The starting design is a nanobody (VHH) that lies across two helical stretches and a C-terminal loop of its target, the periplasmic divalent cation tolerance protein CutA from Verrucomicrobiota. All structures here are computer models, and the effects on binding are predicted from them rather than measured.

Target sequence: MKPLLILITVSSEEEGARLASALLEARAASCVNLLPAIRSFYWWQGKREEAAEVLLLVKSAQEQWEKLETVVRRQHSYECPEIVAFSPERVEGRYLAWWEGELGAFSLES

Starting nanobody: DVQLQESGGGSVQAGGSLTLSCTASGLTDSIFMLGWYRQAPGKERELIATILGDDLTEYKDSVQGRFIITRDNTGDNTKSTVTLQMNRLKPEDTAVYYCNTRDFITGEQTWGQGTRVTVSS

Co-folded model of the target and the binder:
Amino acid sequence: MKPLLILITVSSEEEGARLASALLEARAASCVNLLPAIRSFYWWQGKREEAAEVLLLVKSAQEQWEKLETVVRRQHSYECPEIVAFSPERVEGRYLAWWEGELGAFSLES
Amino acid sequence: DVQLQESGGGSVQAGGSLTLSCTASGLTDSIFMLGWYRQAPGKERELIATILGDDLTEYKDSVQGRFIITRDNTGDNTKSTVTLQMNRLKPEDTAVYYCNTRDFITGEQTWGQGTRVTVSS
């Protein structure tokens, strides 16, 4: 498994919770942290813009990327959602084992 | 309400092929992954294949390369037909096969009634 940390910005806490649920149920994420009160400052069409947004920090893997992207595109309100992935340099070993164990369709076996 | 109906089960000689079908209705925006499970006599039910959206598939190692899950490409998102093409069948594939969905928001699962597959040597 090649772990990925993924940042996803959504417009509301309700949207963030819905997306987090979908990612977990699809086994496209092991964990989703929701940071509910971010302020975003950015350039849009030559103007500086501000927005109140919500940030998701998603624990996933490179092997799950296509599934994650499909879930996000189907559930996300933005036409061009912000999805940025990073490879962590190090993850504590027991945490990584848990992280890996929660990903993929066959982690749903009961 | 989500409803699932399996069909296509039967008896076949080892090495043969069967095609299972699952007709789904009542699908919502939070239900877009369908799966096939099977339960052999005396065993626990096991997931063997999933399809997410139109074509993202995952397979259990024991069926990879032999089974093919596909989904129809209709314009009605509330309905779907999912097919499991089973090739080079082995006696170990004898089981009741179940179609399944999961609501990605609530986690609720829906199951069909099952269709029996018997593979004789």

Residues are numbered sequentially along each chain, without an antibody numbering scheme. In the binder's CDR1, D29 and F32 meet target V71, R74 and Q75. In CDR2, L52 and L56 rest against target E66, K67 and T70, while E58 links target K67 to the loop. In CDR3, R102, F104 and I105 cover target R18, A22, E25 and A26. Framework residues L47 and K60 both reach target F106.

## Candidate 1: I31Y, E58M, F104N

Binder I31 grazes target R74. E58 forms a salt bridge with target K67 and a hydrogen bond to the backbone of target A105, and F104 lies on target A22, E25 and A26. Think of these mutations as a large downgrade to predicted binding. No reliable pose emerges. Losing a charge pair and a hydrophobic contact could each be costly, but their effects cannot be separated.

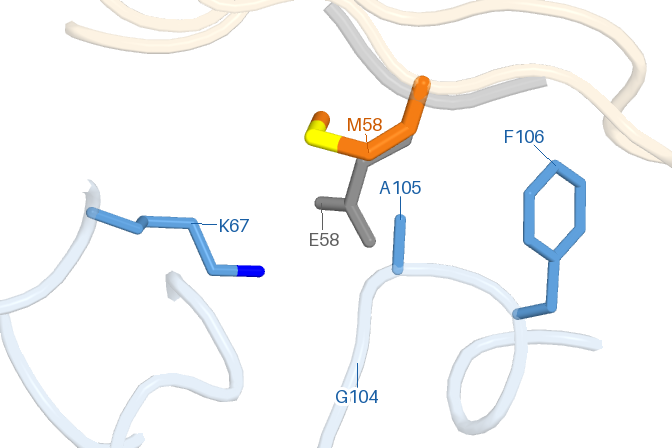
E58M overlaid on the parent's pose near target K67, A105 and F106, with the old side chain gray, the new one orange and target residues blue. Dashes in these pictures mark polar contacts in a single prediction; the description keeps to bonds found in a majority of the models.

## Candidate 2: M33R

Binder M33 has no steady contact with the target. All told, the M33R variant is predicted to bind more weakly. The arginine only brushes target E25 and A105, so it may bring a charge to the interface without finding a good partner.

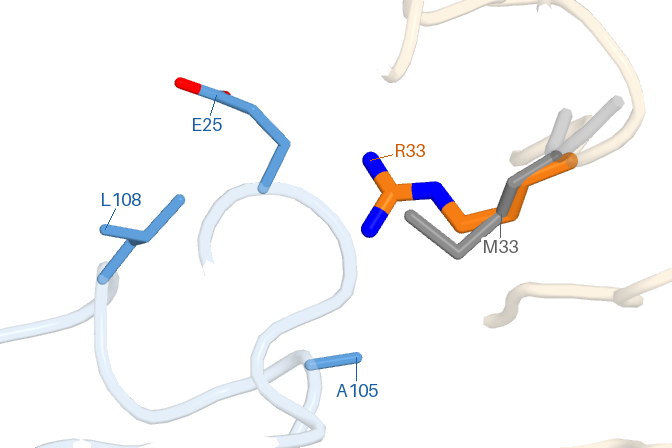
M33R beside target E25, A105 and L108.

## Candidate 3: L52Y, F104N, G107N

Binder L52 rests on target K67 and T70, F104 covers the patch around target A22, and G107 skims target E25. Together, these mutations greatly weaken modelled binding, and the pose becomes uncertain. Polar asparagine plausibly suits the alanine patch poorly, although F104N again comes with other changes.

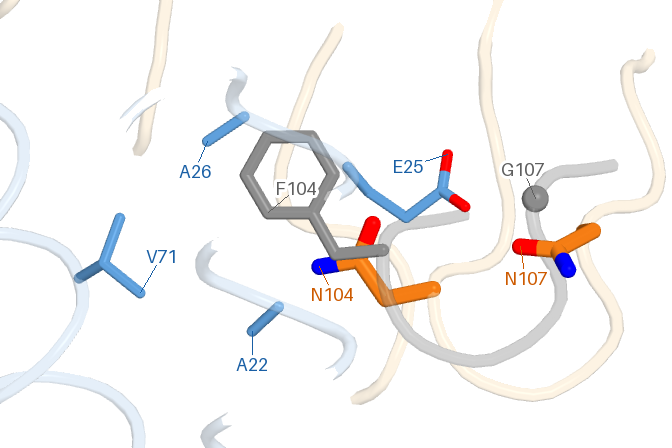
F104N and G107N with target A22, E25, A26 and V71.

## Candidate 4: E58R, F104L, I105Q

Binder E58 pairs with target K67, F104 covers target A22, E25 and A26, and I105 leans on target R18. Think of this set as a major downgrade in computed affinity. There is no dependable pose to inspect, but repulsion between the new arginine and target K67 is a reasonable suspect.

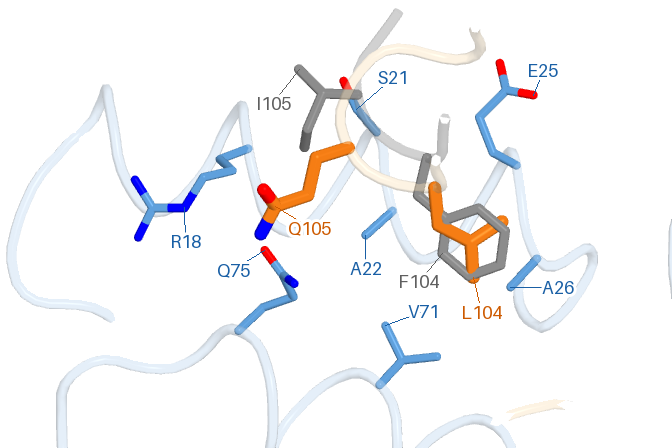
F104L and I105Q overlaid on the parent's pose near target R18, A22, E25 and A26.

## Candidate 5: M33V, L52T, Y59F

Binder M33 lacks a steady partner, L52 contacts target K67 and T70, and Y59 just reaches target F106. All told, this variant is expected to bind far more weakly. It cannot be placed with confidence. Threonine may offer too little nonpolar surface at position 52, though the other mutations could also contribute.

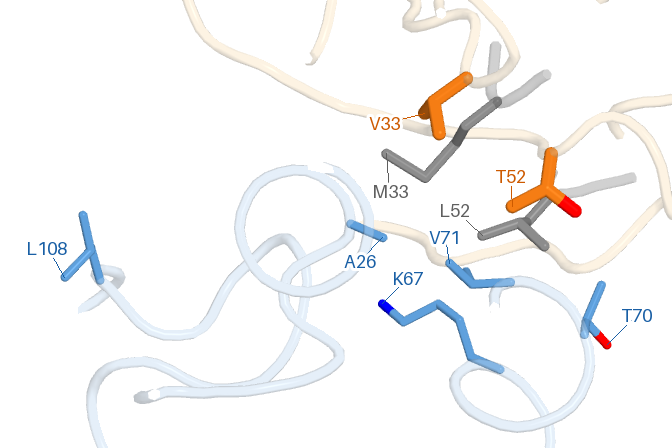
L52T and M33V with target A26, K67, T70 and V71.

## Candidate 6: L52I, L56V, G107A

Binder L52 sits against target K67 and T70, L56 against target E66, and G107 at the edge of target E25. These mutations strengthen predicted binding, and the candidate becomes the parent.

I52 keeps target K67, V56 now meets target K67 and T70, and A107 still only grazes target E25. Elsewhere, F32 gains target A22, while F104 gains target R18 and S21 but loses target A26 and its backbone hydrogen bond with target A22. The conservative changes may let the whole nanobody settle differently, and the credit belongs to the set.

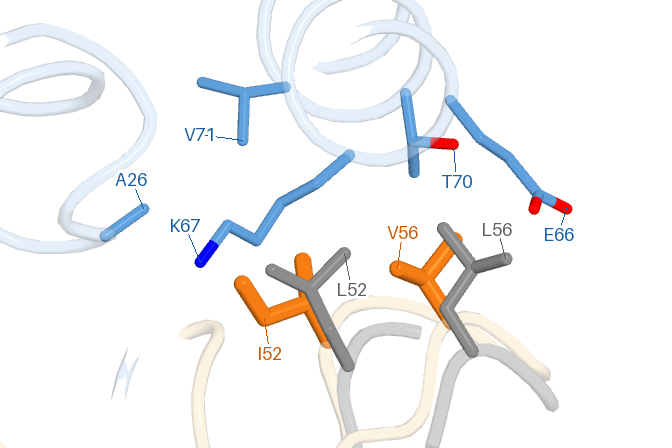
L52I and L56V with target E66, K67 and T70.

## Candidate 7: M33R, Y59V, F104L

In the new parent, binder M33 touches target A26, Y59 brushes target F106, and F104 spreads over target R18, S21, A22, E25 and Q75. Think of this trio as an upgrade to predicted binding. All three mutations are carried forward.

L104 sits on target A22, E25 and A26, and A107 closes onto target E25, although F32 loses target A22. R33 and V59 only skim the target's loop. Leucine may fit the alanine patch more neatly than a ring does. M33R was unfavorable alone, so either its effect depends on context or its companions outweigh it.

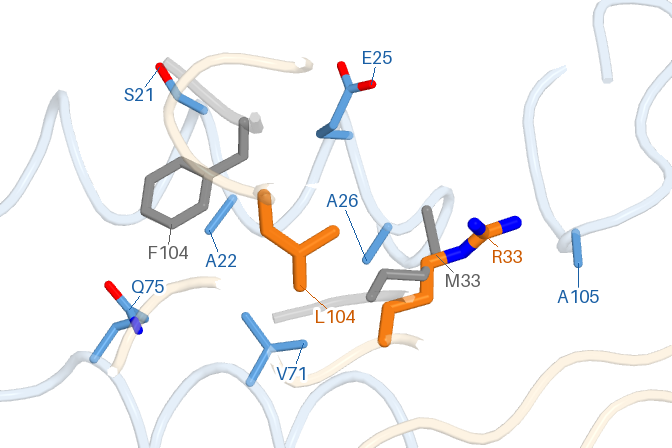
F104L and M33R with target A22, E25, A26 and A105.

## Candidate 8: V56L, V59Y, L104F

These mutations restore three starting residues. Binder V56 contacts target E66, K67 and T70, V59 grazes target F106, and L104 covers target A22, E25 and A26. All told, the variant binds far more weakly in the model.

Positions 56 and 59 keep their partners, but F104 trades target A26 for Q75. Packing is also lost between E58 and target K67, and between A107 and target E25. The larger side chains may keep their neighbors from seating closely.

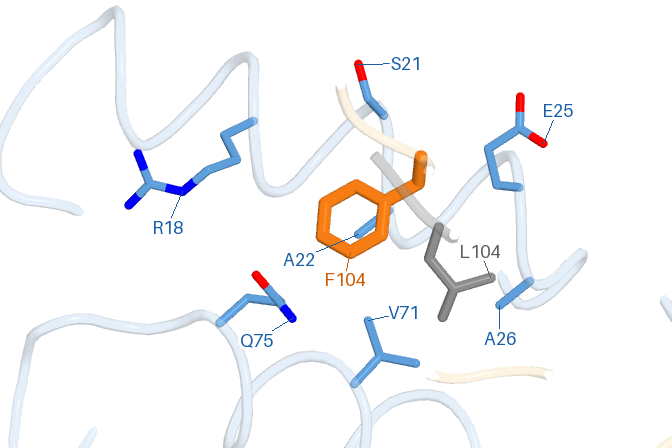
L104F with target A22, E25, A26 and Q75.

## Candidate 9: T28D, D29Y, I52S

Binder T28 and D29 make no lasting target contact in this parent, whereas I52 presses on target K67. The three mutations sharply weaken predicted binding and leave no trustworthy pose. As in candidate 5, a small polar residue at position 52 may give up useful packing against the lysine's hydrocarbon stem.

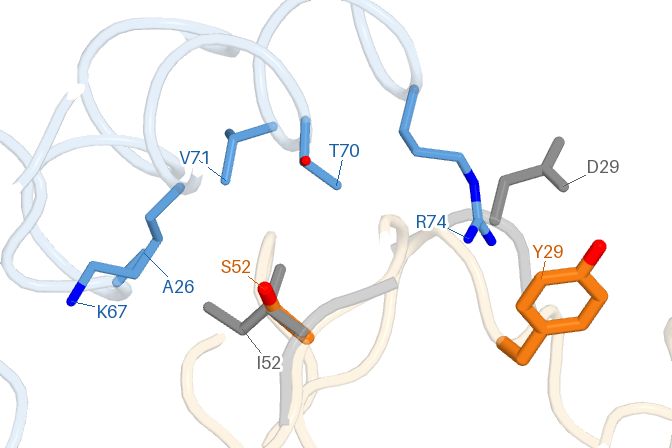
I52S and D29Y overlaid on the parent's pose near target K67, T70 and R74.

## Candidate 10: R102L

Binder R102 lies against target E25 and forms a salt bridge with it. Think of R102L as an upgrade to computed binding, and this candidate as the new parent.

The leucine hardly reaches target E25, so the contacts do not explain the gain. Perhaps the salt bridge repays too little of the cost of immobilizing an arginine and partly removing its water.

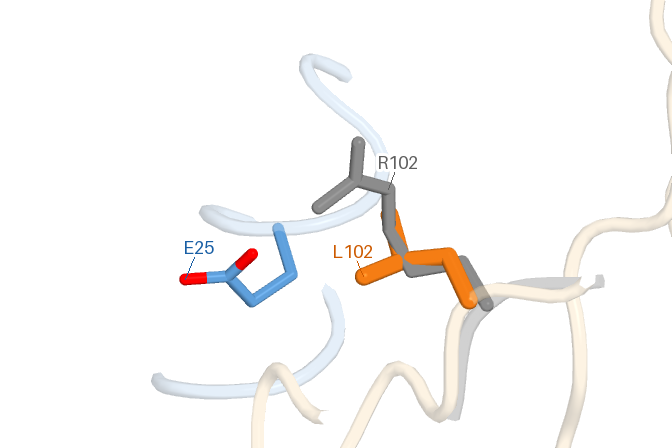
R102L beside target E25.

## Candidate 11: L104F

Binder L104 rests on target A22, E25 and A26. All told, the L104F variant is predicted to bind more weakly. The ring touches the same three residues, but CDR1 shifts: F32 replaces I31 against target V71 and R74, and D29 gains a backbone hydrogen bond to target Q75. This single mutation isolates a preference for leucine, possibly because extra bulk changes how the neighboring loop sits.

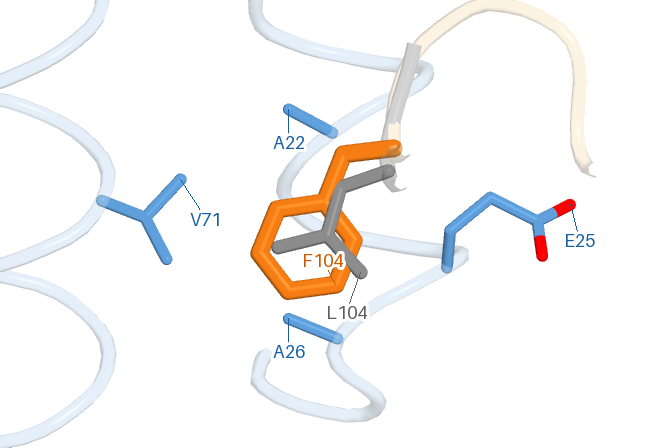
L104F with target A22, E25, A26 and V71.

## Candidate 12: G53Q, E58V, I105T

Binder G53 skims target T70, E58 bridges target K67 and A105, and I105 contacts target R18 and Q75. These mutations greatly weaken expected binding, with no convincing pose. Valine can make neither of the glutamate's polar interactions, which is one likely contributor.

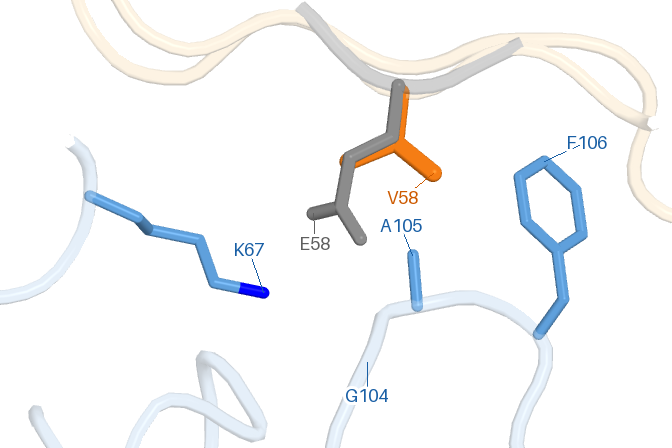
E58V overlaid on the parent's pose near target K67, A105 and F106.

## Candidate 13: D29Q, E58D, L102F

Binder D29 has no steady partner, E58 holds target K67 and A105, and L102 grazes target E25. Think of this combination as a large predicted downgrade. Its pose is unresolved. Aspartate keeps the charge but is one carbon shorter and may not span both partners, although the other mutations could account for the loss.

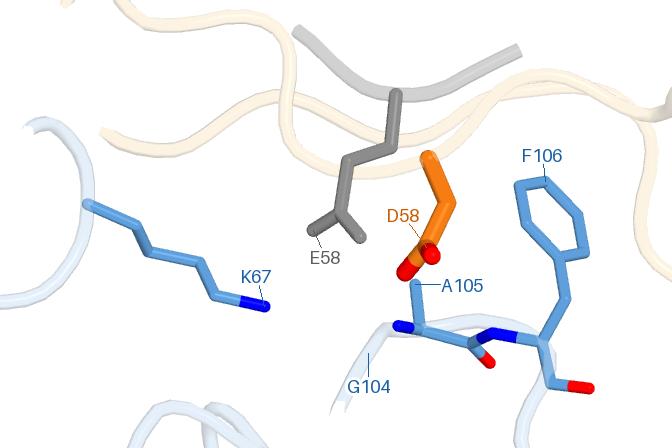
E58D overlaid on the parent's pose near target K67 and A105.

## Candidate 14: V59A

Binder V59 makes only glancing contact with target F106. All told, the V59A variant is computed to bind far more weakly, and it has no reliable pose. So slight a contact does not explain the result. Valine and tyrosine both allow a defined complex, so alanine may be too small to support the strand carrying binder E58 and K60.

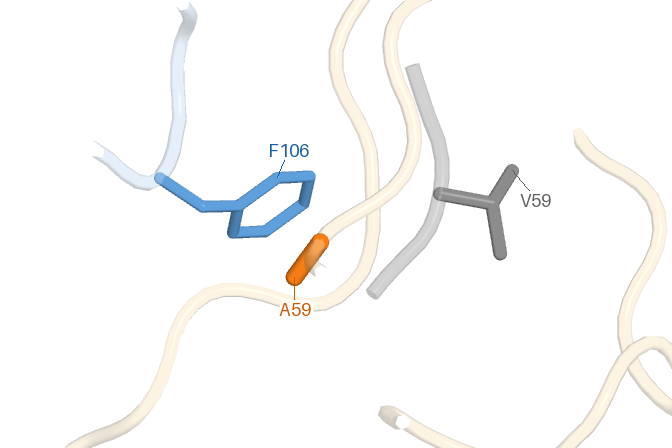
V59A overlaid on the parent's pose near target F106.

## Candidate 15: D29G, V59R, L102I

Binder D29 has no regular target contact, while V59 and L102 lightly touch target F106 and E25, respectively. The mutations severely weaken modelled binding, and the nanobody cannot be placed reliably. Little direct contact is at stake, which suggests an effect on the binder's own shape.

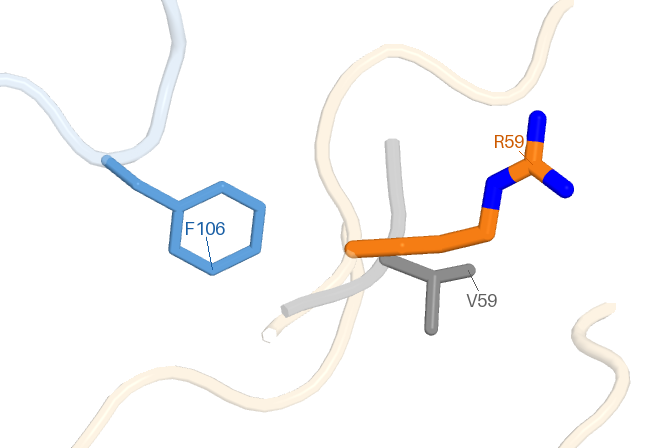
V59R overlaid on the parent's pose near target F106.

## Candidate 16: L102F

Binder L102, at the fringe of target E25, now changes alone. Think of L102F as a steep downgrade to predicted binding. No clear pose forms. A rigid ring may crowd a space that accepts leucine or flexible arginine. The result also means that candidate 13 cannot establish that E58D is harmful.

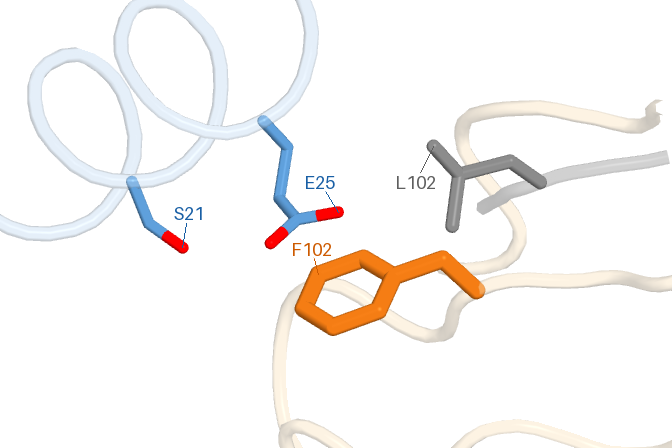
L102F with target S21 and E25.

## Candidate 17: V56L, E58F, L104Y

Binder V56 lies on target E66, K67 and T70, E58 links target K67 and A105, and L104 covers the target's alanine patch. All told, this variant is expected to bind much more weakly. Its placement is uncertain, but crowding from three larger side chains and loss of the salt bridge are both plausible causes.

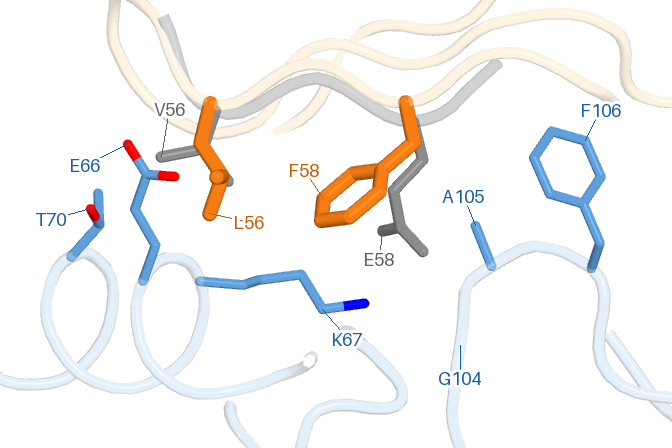
E58F and V56L overlaid on the parent's pose near target E66, K67, T70 and A105.

## Candidate 18: I105Q

Binder I105 nestles against target R18 and Q75. I105Q leaves predicted binding about as it is, and the parent keeps isoleucine.

The glutamine still lies against target R18 and adds hydrogen bonds to that residue's backbone and to target Q75. Binder L47 also gains a backbone hydrogen bond to target E109. The new bonds probably just compensate for those the polar groups would otherwise make with water.

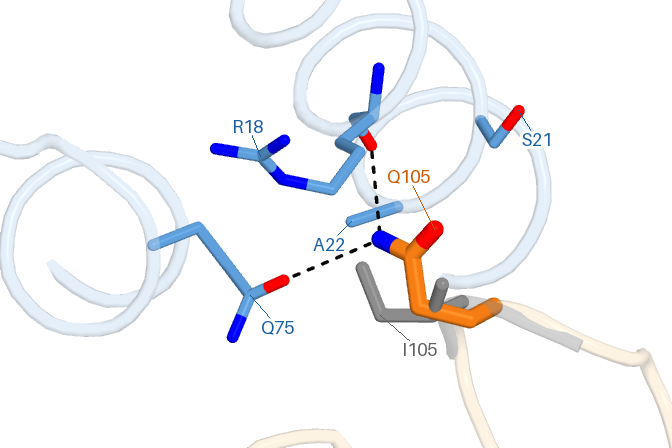
I105Q with target R18, S21, A22 and Q75.

## Candidate 19: V56R, E58L, I105W

Binder V56 touches target E66, K67 and T70, E58 pairs with target K67, and I105 meets target R18 and Q75. Think of these mutations as a large downgrade in computed binding. No credible pose remains. Removing an acid and adding a base near target K67 may be unfavorable, and tryptophan may add crowding.

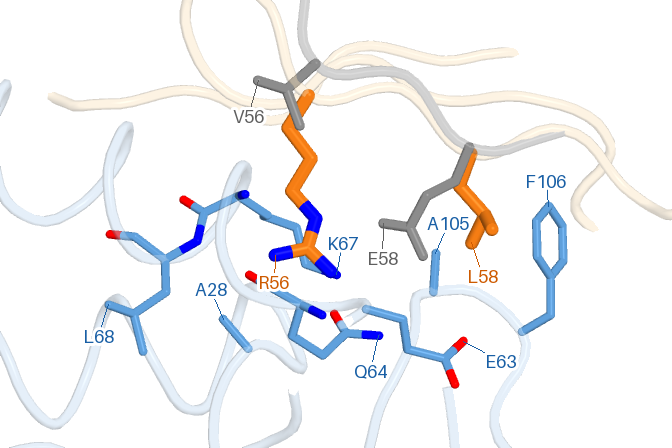
E58L and V56R overlaid on the parent's pose near target E63, K67, A105 and F106.

## The resulting design

The best design is candidate 10, predicted to bind far better than the start and modelled with a confident interface. It carries M33R, L52I, L56V, Y59V, R102L, F104L and G107A.

Final nanobody: DVQLQESGGGSVQAGGSLTLSCTASGLTDSIFRLGWYRQAPGKERELIATIIGDDVTEVKDSVQGRFIITRDNTGDNTKSTVTLQMNRLKPEDTAVYYCNTLDLITAEQTWGQGTRVTVSS

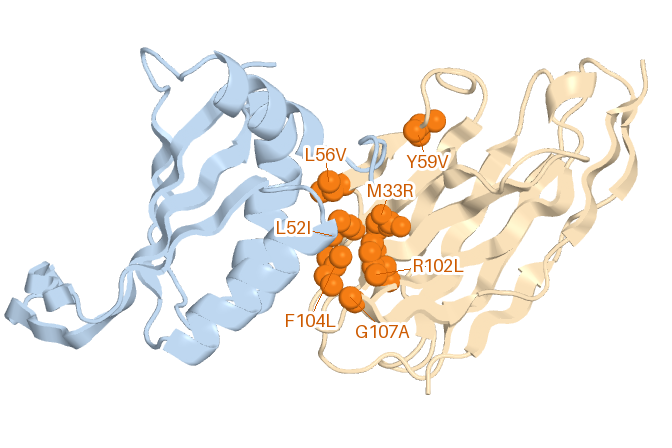
The final complex, with the target pale blue, the binder pale orange and side chains that differ from the start as orange spheres.

The predictions favor compact aliphatic side chains against this target's helices. Binder L104 covers target A22, E25 and A26, where leucine outperforms phenylalanine, and A107 adds contact with target E25. I52 and V56 lie around target K67, and I31 meets target V71, R74 and Q75. Position 105 accepts isoleucine or glutamine against target R18 and Q75.

At the target's loop, the favored design places binder L47 and K60 on target F106 and keeps E58 between target K67 and the backbone of target A105. Every candidate replacing this glutamate fares much worse, though none changes it alone.

Lightly contacting positions matter too: the models prefer leucine at binder position 102 and valine over alanine at 59. They argue against phenylalanine at 102 or 104 and, less certainly, against small polar residues at 52 or asparagine at 104. An extra hydrogen bond or salt bridge does not by itself ensure stronger predicted binding.